# Shaping a nanobody against a prolyl isomerase

A tyrosine on a loop offers an aromatic ring and a hydrogen-bonding hydroxyl at this site on a peptidyl-prolyl cis-trans isomerase from unclassified Candidatus Saccharibacteria. The binder was a nanobody, numbered sequentially along its chain.

Target: MPEFTPVGDVSELQATDKTVGDGQTAAENSNVIVQYIGALASNGIIFDTSLDTDQPAAFNLNEVIPGFRQGIIGMKVGGTRQILIPSDLGYGEQGTTGIPPNSDLVFTVSLLNVSN

Starting nanobody: QVQLVESGGGLVQAGGSLRLSCAASGITSHNGRMGWYRQAPGKERELVAGISWRGESEYYADSVKGRFTISRDNAKNTVYLQMNSLKPEDTAVYYCAADSVIRWRLNYWGQGTQVTVSS

Co-folded model of the target and the binder:
Amino acid sequence: MPEFTPVGDVSELQATDKTVGDGQTAAENSNVIVQYIGALASNGIIFDTSLDTDQPAAFNLNEVIPGFRQGIIGMKVGGTRQILIPSDLGYGEQGTTGIPPNSDLVFTVSLLNVSN
Amino acid sequence: QVQLVESGGGLVQAGGSLRLSCAASGITSHNGRMGWYRQAPGKERELVAGISWRGESEYYADSVKGRFTISRDNAKNTVYLQMNSLKPEDTAVYYCAADSVIRWRLNYWGQGTQVTVSS
Repeated sequence: MPEFTPVGDVSELQATDKTVGDGQTAAENSNVIVQYIGALASNGIIFDTSLDTDQPAAFNLNEVIPGFRQGIIGMKVGGTRQILIPSDLGYGEQGTTGIPPNSDLVFTVSLLNVSN
Repeated sequence: QVQLVESGGGLVQAGGSLRLSCAASGITSHNGRMGWYRQAPGKERELVAGISWRGESEYYADSVKGRFTISRDNAKNTVYLQMNSLKPEDTAVYYCAADSVIRWRLNYWGQGTQVTVSS
């Protein structure tokens, strides 16, 4: 994962802006259009990204894992943010396809559009 | 707009093999987490095998490790489950499912294909 150094345990959600946008702000129920890279925080291995096809991804924040939602709320369009997600705000002890049990996650997200 | 259609199920003798196919439309890199689930009569649906969009990560339930292989061909938008050394316990309806890792529920499911393994 570019510009990411693997970390140990992530105890709480952490969001770090690379660029602060000046457009519309994402809220709890927003529909967002993003470019993203998602990786395991412990080793930086990418499990999902929109950059493979250079096509942005659309999500309703009500339908996403809690850490992704919480990390995007407050972003402004035009911004890029790195979000570290503890496993209990992701897939927890169960994991899912491509995400081992107890995995902390990292996303780099560029917010392209918001609609409420 | 995402549609999943399973095929390849049928009746097979114990020790035999089947290959299931899941033809997908509307799948892209960001909703391409895919897996095979099964539900036997009177049992809950269980995850059998899963694969990431890039094919870098594969998951198998302990009950099928060494016998089943999941794979994908993104050019054909198709995910496969090669099932070898089948046992009567593998009898179930097999479902293909997909979504993004970012969405906490898998929202796209096929109708299922029946696999019956006779002793």

All structures and binding effects here were computed, not measured. Each step edited the parent, the best nanobody so far.

## Step 1: H30P, R33L, I102G

Once H30P, R33L and I102G were made, predicted binding weakened. No reliable pose emerged. In the parent, CDR1's H30 touched target Y36, R33 hydrogen-bonded to target Y91 and T96, and CDR3's I102 nestled among target Y36, F59, V64, F68 and F107. Glycine probably left that hydrophobic pocket empty, though no edit was isolated.

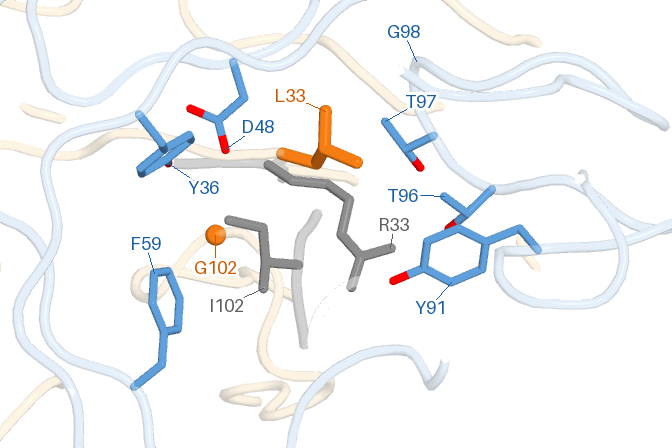
I102G and R33L overlaid on the parent's pose near target Y36, F59 and Y91, with old side chains gray, new ones orange and target residues blue. Here and below, any dashes link polar atoms that lie close in one sampled model; the text goes by what most predictions agree on, which may be fewer bonds.

## Step 2: R54L

It seemed that R54L, in CDR2, left predicted affinity lower. Leucine could not keep arginine's salt bridge to target D52, and the pose became uncertain. This parent may have depended on that bridge.

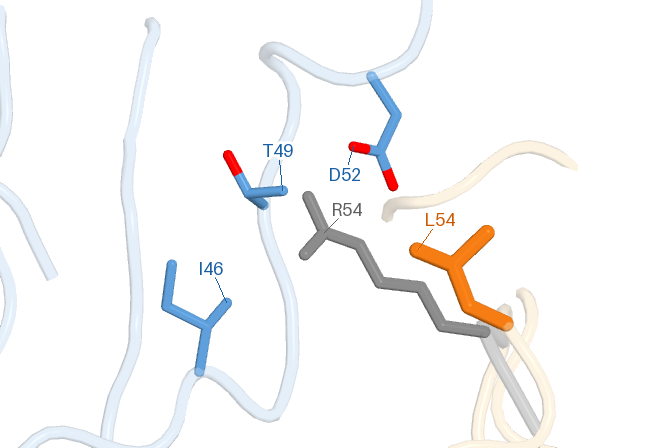
R54L overlaid on the parent's pose near target I46, T49 and D52.

## Step 3: R54E, S100T, I102L

I'd call R54E, S100T and I102L a loss for modelled binding. No dependable pose was found. Glutamate might have repelled target D52, but the pocket residue and S100, which lay against target F59, changed too.

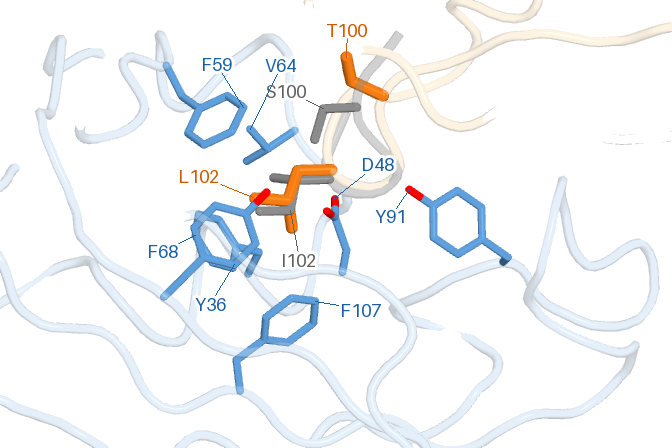
I102L and S100T near target Y36, F59 and Y91.

## Step 4: V101M, I102Q

V101M with I102Q was worth a look, because it impaired predicted binding. The pose was again unresolved. V101 had rested against target F47 and I99; a longer chain there, or a polar amide in the pocket, may have fitted poorly.

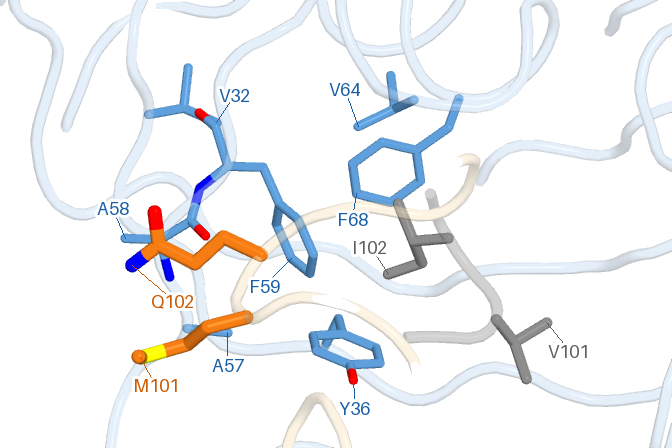
I102Q and V101M overlaid on the parent's pose near target Y36, F59 and F68.

## Step 5: N31H, R33L, D99V

Bottom line on N31H, R33L and D99V: improved predicted binding. L33 traded arginine's hydrogen bonds for contact with target I99. Previously idle positions joined in, V99 meeting target T97 and H31 grazing target D48, while framework Y37 gained a hydrogen bond to target T97. Less charge may have suited this loop. All three edits were carried forward.

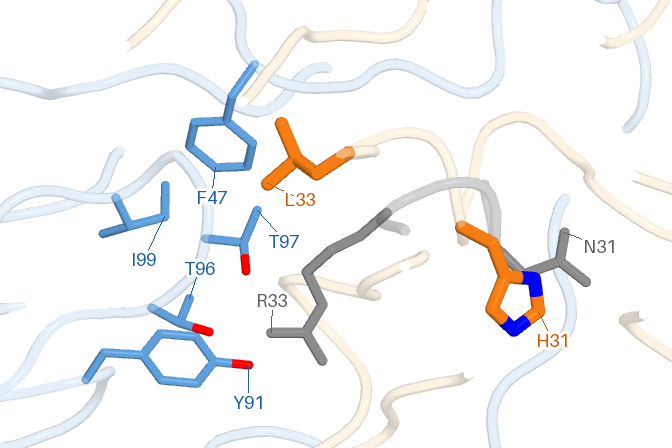
R33L and N31H near target F47, T97 and I99.

## Step 6: S57Y, W104E

Once S57Y and W104E were made, the modelled interaction strengthened. CDR2's serine had only brushed the target; tyrosine spread across target L40, I45, F47 and G98, hydrogen-bonding to the G98 backbone. E104 lost tryptophan's contacts with target V64 and Y91 but kept the backbone bond to target E63. The tyrosine plausibly drove the gain, and both edits stayed.

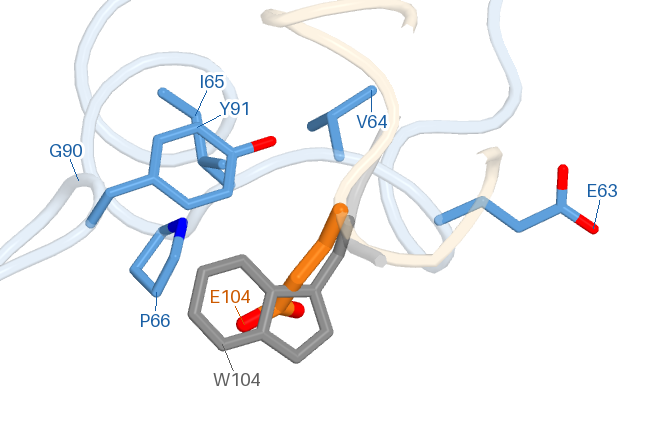
W104E near target E63, V64, I65 and Y91.

## Step 7: S29A, Y59S

It seemed that S29A with Y59S lowered expected affinity. Position 29 lost only faint contacts. Nanobody Y59 had leaned on target P100, which serine no longer reached. Although Y57 took up that contact, the nanobody's hold on target T97 loosened.

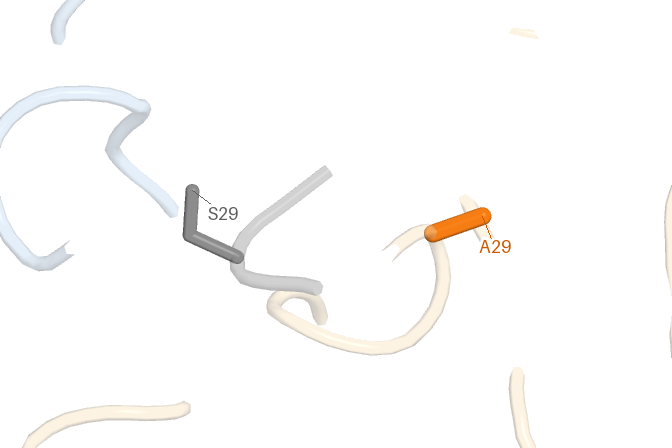
S29A with the parent overlaid on the new pose, and no target residue close enough to draw.

## Step 8: G55V

I'd call G55V a large win for predicted binding. CDR2's glycine had made no steady contact, whereas valine settled against target I46 and F47, apparently covering exposed hydrophobic surface. Nanobody H31 also gained hydrogen bonds to target Y36 and D48. This became the parent.

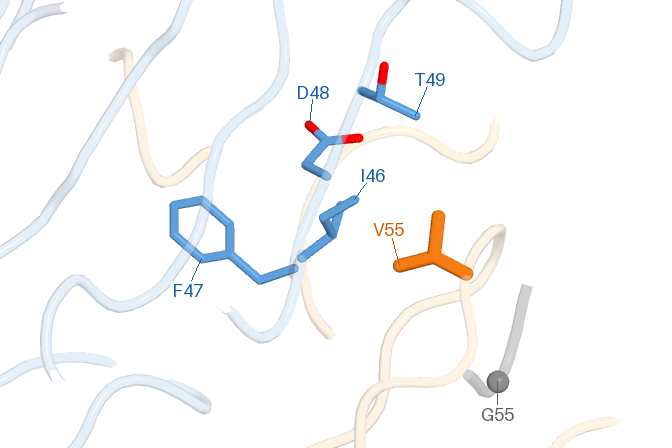
G55V near target I46 and F47, with the parent overlaid on the new pose.

## Step 9: I102L

I102L was worth a look, because it weakened modelled binding. Leucine kept the pocket's aromatic contacts but exchanged target V64 for I65, and nanobody H31 lost its hydrogen bonds. Moving the side chain's branch point may have shifted how the nanobody sat.

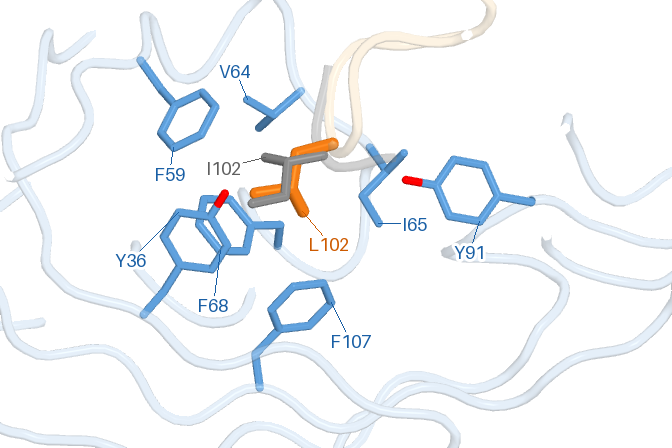
I102L near target Y36, F59, V64 and F68.

## Step 10: R54N, V55I, R103L

Bottom line on R54N, V55I and R103L: poorer predicted binding. N54 replaced the salt bridge to target D52 with a hydrogen bond, I55 reached further to target D48 and D52, and L103 lost arginine's bond to the target A58 backbone. Nanobody H31's hydrogen bonds also vanished. No single edit could be blamed.

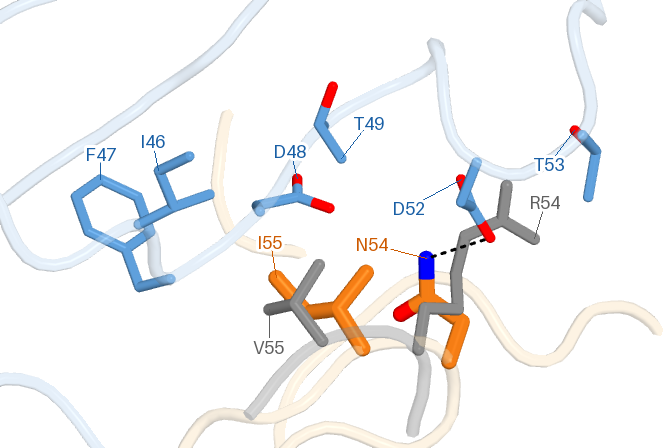
V55I and R54N near target I46, F47 and D52.

## Step 11: A97Y, V101I

Once A97Y and V101I were made, predicted binding fell sharply. Both CDR3 positions kept their partners, target T97 for Y97 and target F47, I99 and Y91 for I101. Nanobody H31 lost its bond to target D48, and L33 left target F47. Crowding was possible, but the contacts hardly explained so large a drop.

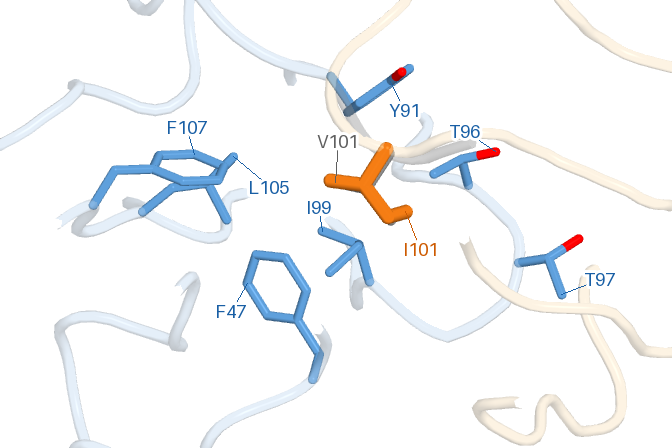
V101I near target F47, Y91 and I99.

## Step 12: M34L

It seemed that M34L left modelled affinity lower. Both residues merely skimmed target T97, yet nanobody H31 and G32 lost hydrogen bonds to target D48. Position 34 usually faces the nanobody's core, so methionine may have supported CDR1's shape.

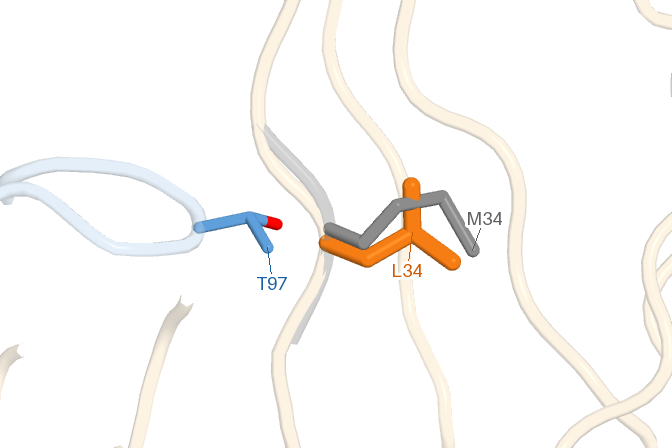
M34L beside target T97.

## Step 13: R54L

I'd call R54L a winner for predicted binding this time. Leucine gave up the salt bridge to target D52 and a hydrogen bond to target T53, while nanobody H31 gained packing against target D48. The contacts did not clearly explain the gain. Perhaps V55 and Y57, absent in step 2, now anchored CDR2 and made the bridge dispensable. The edit was kept.

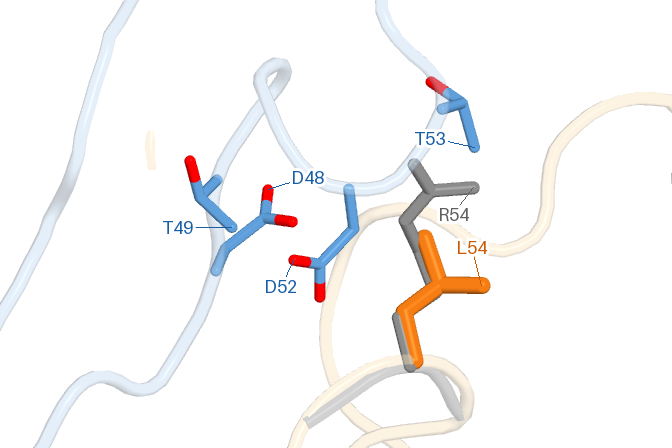
R54L near target D48, D52 and T53.

## Step 14: H30P, I102L

H30P with I102L was worth a look, because it reduced predicted binding. P30 grazed target T53, where histidine had lacked a steady partner. L102 again lost target V64, and nanobody L33 slipped off target F47, consistent with leucine reseating the interface.

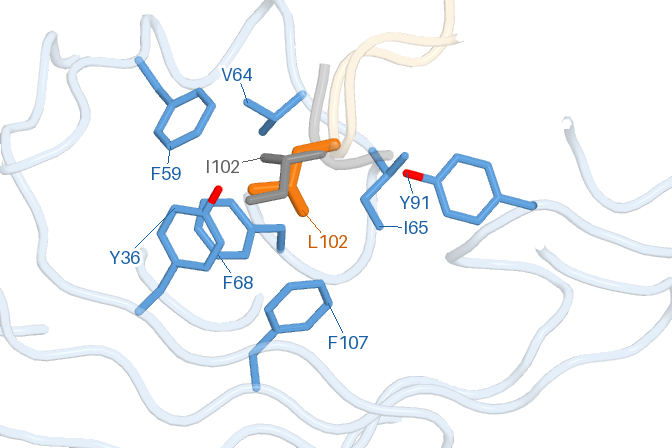
I102L near target F59, V64, I65 and F68.

## Step 15: W53R, I102L

Bottom line on W53R and I102L: much poorer modelled binding. CDR2 position 53 made no steady contact before or after, so any effect there was presumably indirect. L102 repeated its loss of target V64, and nanobody S100 lost its backbone bond to target Y91.

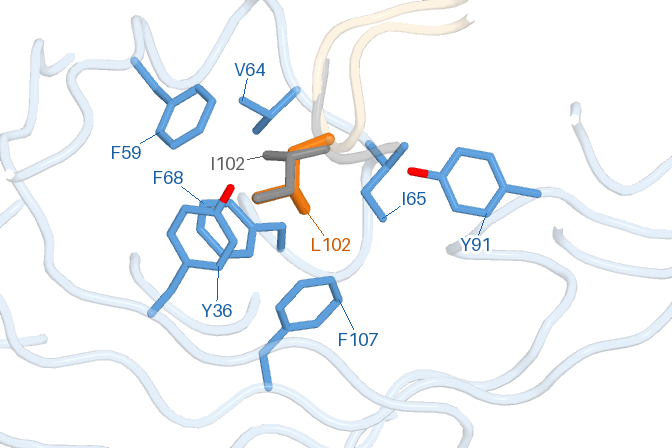
I102L near target Y36, V64, Y91 and F107.

## Step 16: N107E

Once N107E was made, the predicted interaction weakened. CDR3's asparagine had no steady partner, and glutamate only brushed target T96. Nanobody V99 and framework L47 lost contact with target T96 and T97, respectively, suggesting that the charge unsettled packing along this loop.

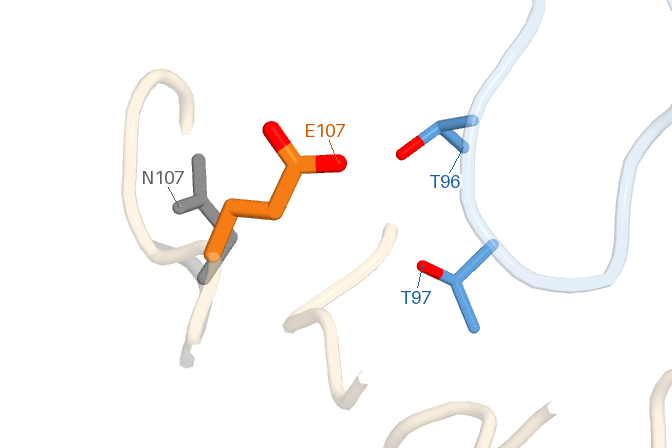
N107E near target T96 and T97.

## Step 17: G32K, I102Y, R103Y

It seemed that G32K, I102Y and R103Y left expected affinity far lower. K32 formed a salt bridge with target D48, and Y102 hydrogen-bonded to target Y36 and D48. However, Y103 lost the bond to the target A58 backbone, and nanobody H31 lost target D48 and T49. The new polar contacts may simply have displaced better ones.

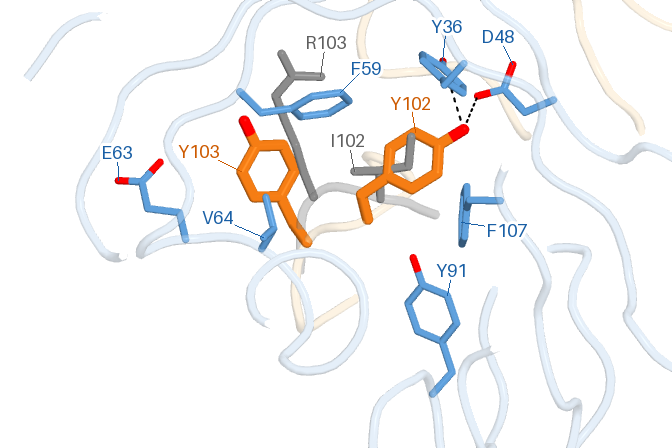
I102Y and R103Y near target Y36, D48, F59 and E63.

## Step 18: I102L

I'd call I102L, alone on this parent, a heavy loss for predicted binding. Leucine again missed target V64, while nanobody H31's packing against target D48 and S100's bond to target Y91 disappeared. The pocket appeared to discriminate even between isomers.

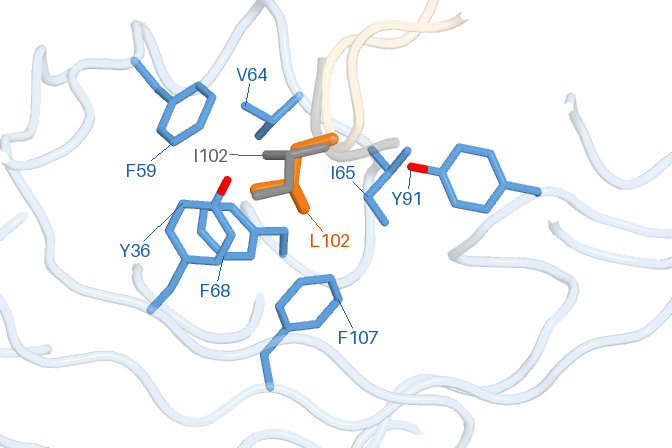
I102L near target Y36, F59, V64 and Y91.

## What the target wants

The best design came from step 13 and carried N31H, R33L, R54L, G55V, S57Y, D99V and W104E. Its predicted binding far exceeded the starting nanobody's.

Final nanobody: QVQLVESGGGLVQAGGSLRLSCAASGITSHHGLMGWYRQAPGKERELVAGISWLVEYEYYADSVKGRFTISRDNAKNTVYLQMNSLKPEDTAVYYCAAVSVIRERLNYWGQGTQVTVSS

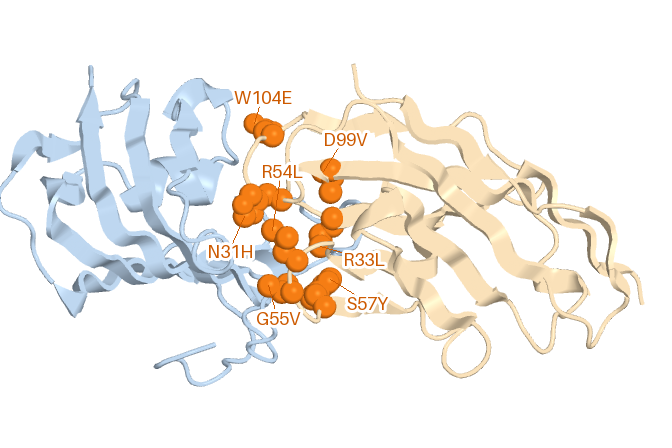
The final complex, with the target pale blue, the nanobody pale orange and side chains that differ from the start as orange spheres.

The predictions favor isoleucine at nanobody position 102, in the target's aromatic pocket, flanked by V101 and R103, with CDR3's backbone bonded to target E63, I65 and Y91. They favor hydrophobic cover over target I45, I46 and F47, most clearly from valine at 55, alongside tyrosine at 57. The best design also set nonpolar L33 and V99 against the target's T96–I99 loop, Y59 against target P100, and H31 within hydrogen-bonding reach of target Y36 and D48. Leucine at 54 was favored only after the wider interface had developed.

The predictions argue against replacing nanobody I102, even with leucine, and against M34L and N107E. More tentatively, they discourage extra bulk at nanobody positions 97 and 101, and new polar contacts that come at the expense of H31's.